The target is an SCP domain-containing protein from the Pentapetalae, a large group of flowering plants. Its binding site joins a short helical stretch to neighbouring loops and strands, and the binder is an antibody Fv.

Target sequence: MQISSGHGHKSAAAGLLLALLLISSGATTDRSDGAATSSVAVASATAASKRVHKGAPIAAAQFMGPQNAARAALNMPPLRWDGRLAAYASRYAAQRKWDCELVHSNGPYGENIFWGSGDGWTPAQAASAWVGERRWYSYWSNSCAGDQDCGHYTQIVWRGTKRVGCARVVCSGGQGVFMTCNYDPPGNYVGERPY

Starting Fv: VH: QVQLVQSGAEVKKPGASVKVSCKASGYTFTDYLMNWVRQAPGQGLEWIGVIDPKDGDTWLDQKFKDRVTITVDKSTSTAYMELSSLRSEDTAVYYCARRKGPGEPLDYWGQGTLVTVSS VL: EIVLTQSPATLSLSPGERATLSCRASESLLYRGINSLNWFQQKPGQPPKLLIHAASTLHSGVPSRFSGSGSGTDFTLTISSLEPEDFAVYFCQQSRGSSYTFGGGTKVEIK

Residues are numbered sequentially along each chain, not by an antibody convention. All structures here are computed, and the effect of each replacement is inferred from the modelled interface rather than measured.

The target's helix presents Gln95, Lys97, Trp98 and Asp99. Loops contribute Cys100 to Leu102, Cys171 to Gly173, and Gln175, while Trp115 and Gly176 lie in strands. In the starting model, CDR-H2 meets the helix, CDR-H3 reaches from Trp98 to Ser172, and VL contacts Gln95, Trp98, Glu101 and Leu102. Each design is made from the incumbent, the best design so far, and compared with it.

## Design 1: VH E104R + VL S99T

Our model suggests that VH E104R + VL S99T enhances recognition of the target. The first replacement reverses a charge in CDR-H3, and the second adds a methyl group in CDR-L3. Neither position makes a steady target contact before or after, although the pose shifts. The contacts therefore do not explain the gain, and neither replacement can be credited alone. Both are carried forward in the new incumbent.

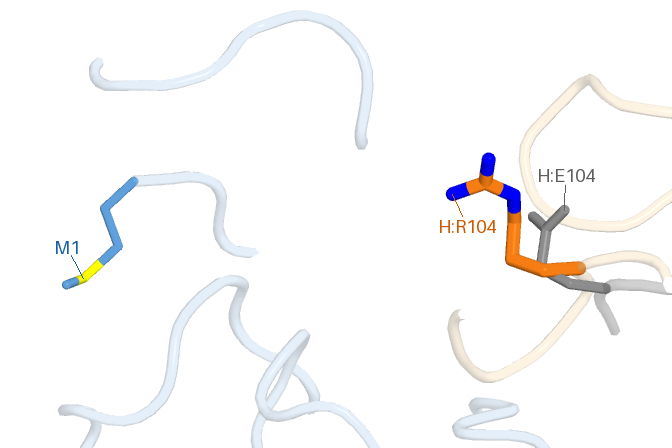
VH E104R is shown with target Met1, with the old side chain gray, the new one orange and the target residue blue. Here and below, any dashes link polar atoms that lie close in one sampled model; the text counts only contacts that most of the models share.

## Design 2: VH R99L

VH R99L, compared with the incumbent, is predicted to reduce affinity for the target sharply. VH Arg99, in CDR-H3, only grazes target Trp98, yet with leucine the model finds no reliable placement for the Fv. So slight a contact cannot account for the loss. The arginine may instead support the loop's shape or supply a useful charge, and it stays.

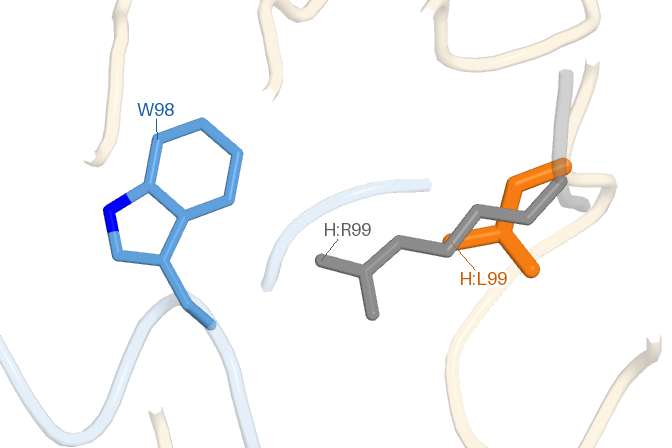
VH R99L is shown near target Trp98, with the variant laid onto the earlier design's pose.

## Design 3: VH G101Y

For the VH G101Y variant, the modelled interface binds worse. Gly101 of CDR-H3 lightly brushes target Ser172. Tyrosine extends to Gly173 and Gln175 as well, but all of these contacts are marginal. Meanwhile the pose shifts, and the adjacent VH Pro102 no longer rests against target Cys100. The ring seems to unsettle the loop without finding a surface of its own, and glycine is retained.

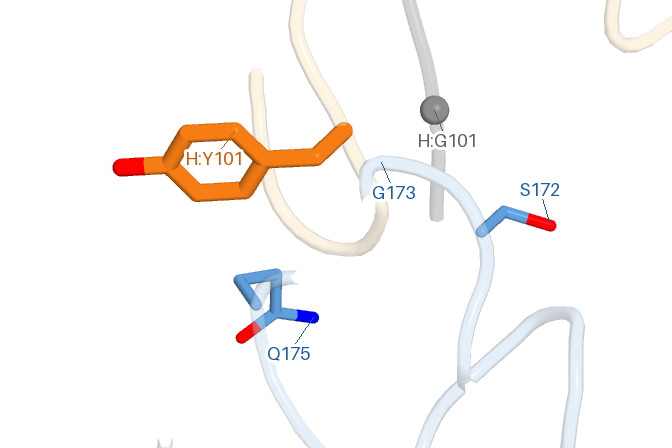
VH G101Y is shown with target Ser172, Gly173 and Gln175.

## Design 4: VL Y31H

Against the incumbent, VL Y31H likely ties on binding. In the incumbent's pose, Tyr31 of CDR-L1 hydrogen-bonds to the backbone of target Asp99 and lies against Asp99 and Glu101. Histidine keeps only the packing with Glu101, while VH Leu33 gains contact with target Trp98. Either the tyrosine's hold on Asp99 is worth little or the new contact offsets its loss. The incumbent stands.

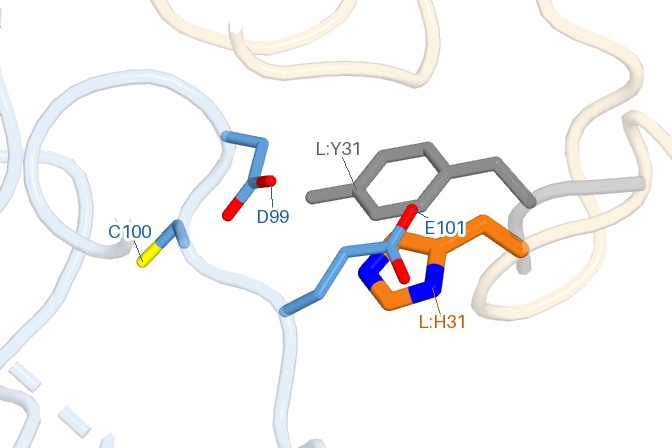
VL Y31H is shown with target Asp99, Cys100 and Glu101.

## Design 5: VH R99K

Our model suggests that VH R99K has little effect on recognition of the target. Lysine, like arginine, sits at the fringe of target Trp98. The pose shifts and VL Ser98 loses its hydrogen bond to target Gln95, at no evident cost. Set beside the leucine result, this suggests that the position needs a long, positively charged side chain more than the guanidinium group itself. With nothing gained, arginine remains.

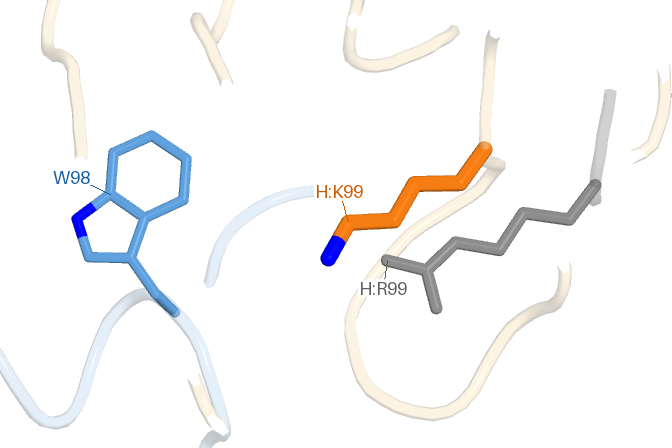
VH R99K is shown near target Trp98.

## Design 6: VH D55Q + VH W59L

VH D55Q + VH W59L, compared with the incumbent, is predicted to reduce affinity. Both positions lie in CDR-H2. The salt bridge from Asp55 to target Lys97 becomes a hydrogen bond from neutral glutamine. Trp59 covers target Gln95 and Trp98, whereas the smaller leucine reaches only Trp98.

The pose also shifts. VH Pro102 leaves target Cys100, and VL Ser98 exchanges its contacts with Gln95 and Trp98 for a hydrogen bond to Asp99. Lost charge pairing and lost aromatic surface are both plausible causes, but this design cannot separate them. Neither replacement is kept.

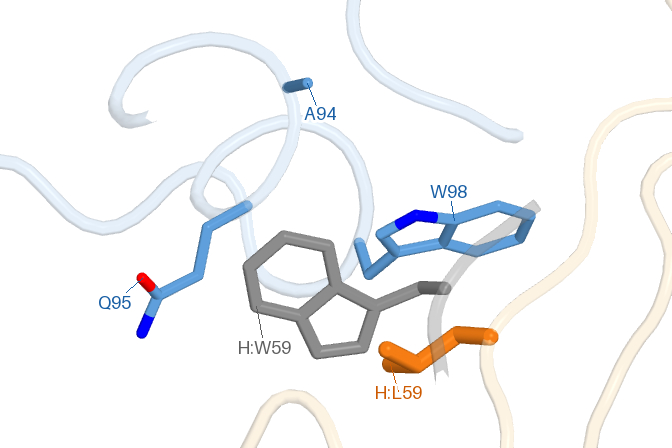
VH W59L is shown with target Ala94, Gln95 and Trp98.

## Design 7: VH R99Q

For the VH R99Q variant, the interface is predicted to bind far worse. Arginine's glancing contact with target Trp98 gives way to a complex that the model cannot place with confidence. Glutamine is polar and can form hydrogen bonds, yet it fares as poorly as leucine. Positive charge, perhaps together with length, is the likeliest reason that arginine and lysine both serve, although no contact reveals a partner for that charge. Arg99 stays.

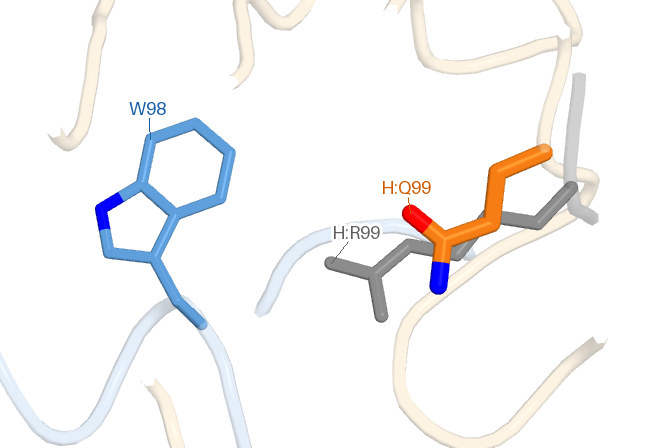
VH R99Q is shown near target Trp98.

## Design 8: VL Y31S

Against the incumbent, VL Y31S likely wins on binding. Serine gives up the tyrosine's packing and its bond to the backbone of target Asp99. In a shifted pose, it hydrogen-bonds directly to target Glu101. A small hydroxyl side chain is a natural partner for a carboxylate, and since histidine merely ties with tyrosine, the gain may come from trading a ring's packing for this short polar link. Ser31 joins the incumbent.

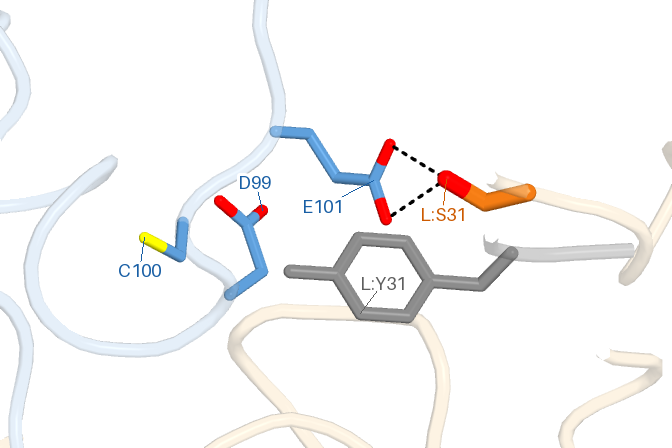
VL Y31S is shown with target Asp99, Cys100 and Glu101.

## Design 9: VL R96N

Our model suggests that VL R96N hinders recognition of the target. Arg96 of CDR-L3 lies along target Glu101 and forms a salt bridge with it. Asparagine, shorter and uncharged, makes only faint contact with Asp99 and Glu101. This acidic patch appears to reward both the reach and the charge of arginine, which is retained.

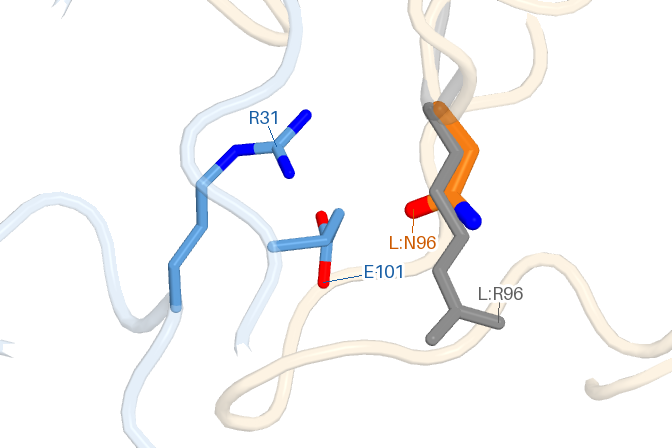
VL R96N is shown with target Arg31 and Glu101, with the old binder laid onto the new pose.

## Design 10: VH V50G

VH V50G, compared with the incumbent, is predicted to weaken binding. Val50 of CDR-H2 rests against target Trp98, and glycine makes no steady contact. Target Gln95 also loses its packing with VH Trp59 and its hydrogen bond from VL Ser98. A new contact between VH Pro102 and target Gln175 does not compensate. Valine probably forms part of a hydrophobic seat for the indole ring, and it stays.

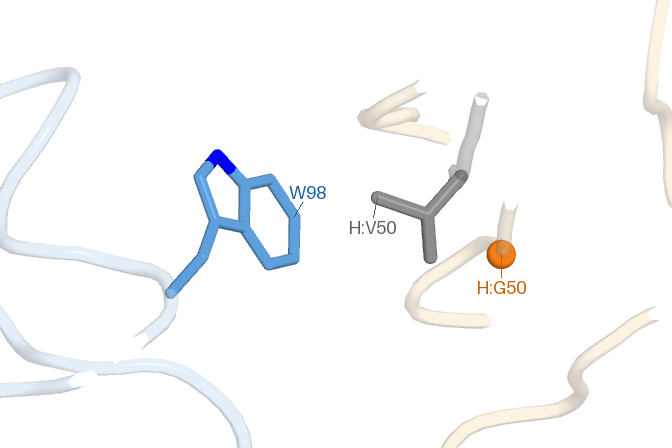
VH V50G is shown with target Trp98.

## Design 11: VH T58Q

For the VH T58Q variant, the modelled interface binds about the same. Threonine and glutamine each just skim target Trp98, and the other contacts hold. Although its CDR-H2 neighbours Asp57 and Trp59 both engage the target, this position seems to contribute little directly. The incumbent is unchanged.

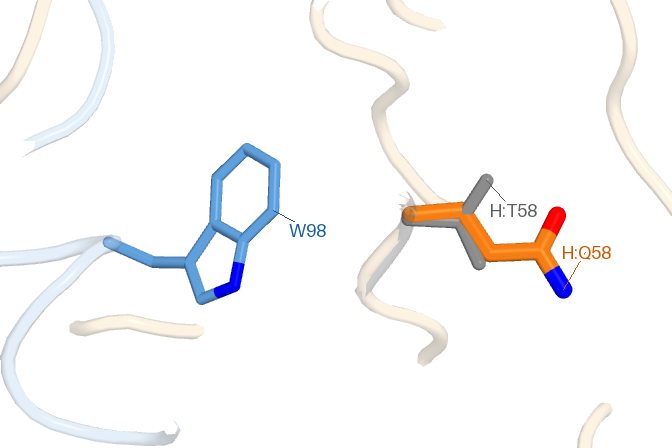
VH T58Q is shown near target Trp98, with the old binder laid onto the new pose.

## Design 12: VH P102H

Against the incumbent, VH P102H is expected to come out ahead on binding. Pro102 of CDR-H3 packs against target Trp98, Asp99, Cys100 and Ser172. Histidine keeps Asp99 and Cys100, leaves Trp98 and adds Cys171. Its backbone also hydrogen-bonds with Ser172, including a main-chain to main-chain link.

Proline has no amide hydrogen to donate and restricts the backbone, so its removal may matter as much as the arrival of the imidazole ring. The gain comes even though VH Asp52 loses its packing with target Trp98 and VL Ser98 its bond to Gln95. His102 is carried forward.

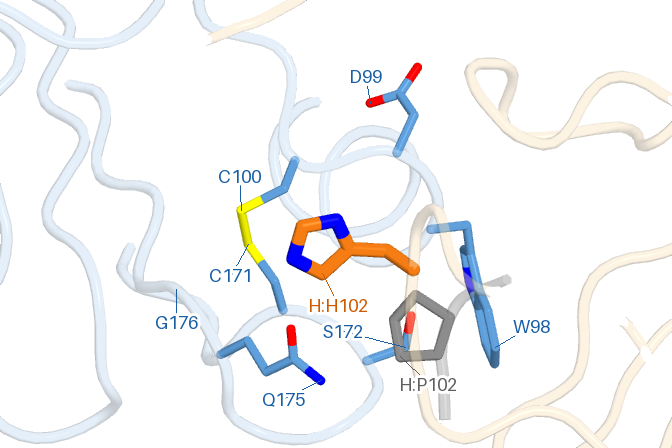
VH P102H is shown among target Trp98, Asp99, Cys100, Cys171, Ser172, Gln175 and Gly176.

## Design 13: VH D52Y + VL S31Y

Our model suggests that VH D52Y + VL S31Y severely hinders recognition of the target. In the incumbent, Asp52 of CDR-H2 forms a salt bridge with target Lys97, and VL Ser31 hydrogen-bonds to Glu101. With bulky tyrosines at both positions, no dependable pose emerges. Earlier designs accommodate VL Tyr31, which casts suspicion on VH Tyr52, but that replacement is not tested alone. Both are discarded.

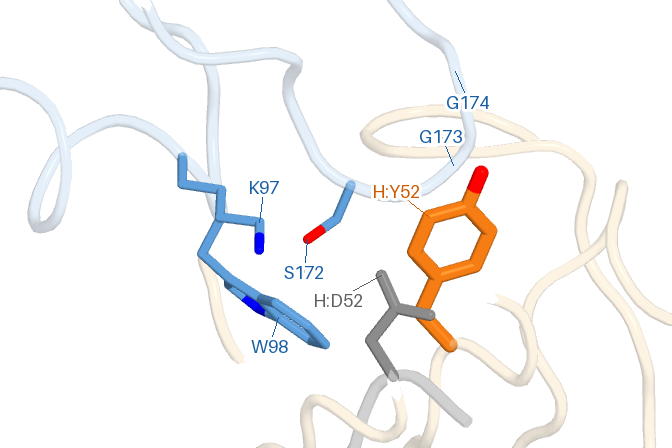
VH D52Y is shown with target Lys97, Trp98, Ser172, Gly173 and Gly174.

## Design 14: VH D52S + VL R96W

VH D52S + VL R96W, compared with the incumbent, is predicted to reduce affinity greatly. VH Ser52 loses the salt bridge to target Lys97 and only brushes Trp98. VL Trp96 still packs against target Glu101 and hydrogen-bonds to it, but offers no countercharge. Ion pairing is thus weakened on both sides of the site. The loss exceeds that of VL R96N, though the share due to each replacement is unknown. Neither is kept.

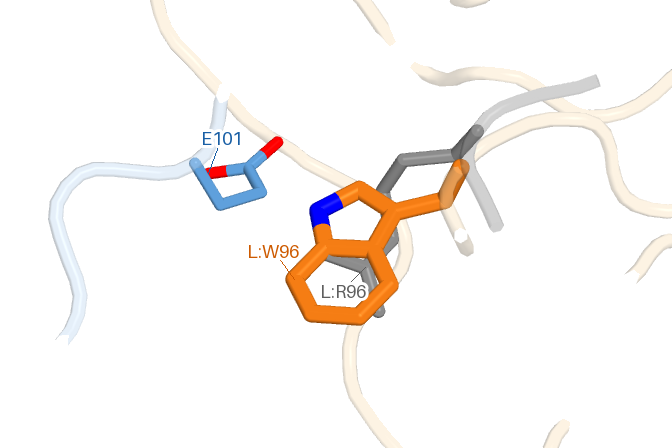
VL R96W is shown with target Glu101.

## Design 15: VL R32Q

For the VL R32Q variant, the interface is predicted to bind worse. Arg32 of CDR-L1 hydrogen-bonds to the backbone of target Cys100 and packs against Trp115. Glutamine loses the bond and scarcely reaches the ring. A further hydrogen bond from VH His102 to the backbone of target Ser172 does not make up the difference. Arginine's long, flat-ended side chain probably suits the task of spanning a backbone carbonyl and an indole, and it is retained.

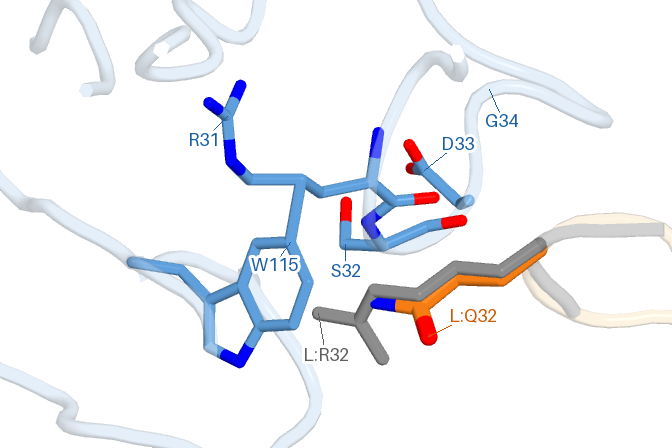
VL R32Q is shown with target Arg31, Ser32, Asp33, Gly34 and Trp115, with the old binder laid onto the new pose.

## The resulting Fv

The best design overall is design 12, which carries VH P102H + VH E104R + VL Y31S + VL S99T. It is predicted to bind far better than the starting Fv, with moderate confidence in the modelled interface.

Final Fv: VH: QVQLVQSGAEVKKPGASVKVSCKASGYTFTDYLMNWVRQAPGQGLEWIGVIDPKDGDTWLDQKFKDRVTITVDKSTSTAYMELSSLRSEDTAVYYCARRKGHGRPLDYWGQGTLVTVSS VL: EIVLTQSPATLSLSPGERATLSCRASESLLSRGINSLNWFQQKPGQPPKLLIHAASTLHSGVPSRFSGSGSGTDFTLTISSLEPEDFAVYFCQQSRGSTYTFGGGTKVEIK

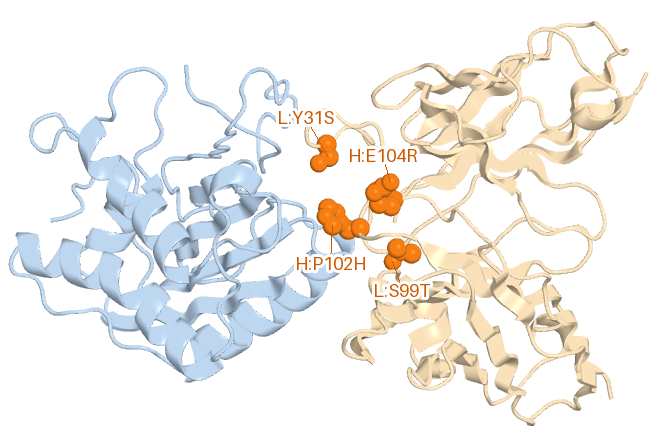
The final complex is shown with the target pale blue, the binder pale orange and the side chains that differ from the start as orange spheres.

## What the target asks of a binder

At the helix, the predictions favor acidic side chains at VH 52, 55 and 57 around target Lys97, and hydrophobic support for Trp98 from VH Val50 and Trp59. Of these, only Val50 is tested alone. Target Glu101 is best met by a positive charge at VL 96 and a small hydroxyl at VL 31, while VL Arg32 links Cys100 and Trp115. At VH 102, histidine is preferred to proline, apparently because its backbone can pair with target Ser172.

The predictions also favor arginine or lysine at VH 99, despite its slight contact, and the pair VH Arg104 and VL Thr99, for reasons the contacts do not show. VH 58 accepts threonine or glutamine. They argue against neutral residues at VH 99, tyrosine in place of VH Gly101, removal of the side chain at VH 50, and replacements that strip the charged partners from Lys97 or Glu101.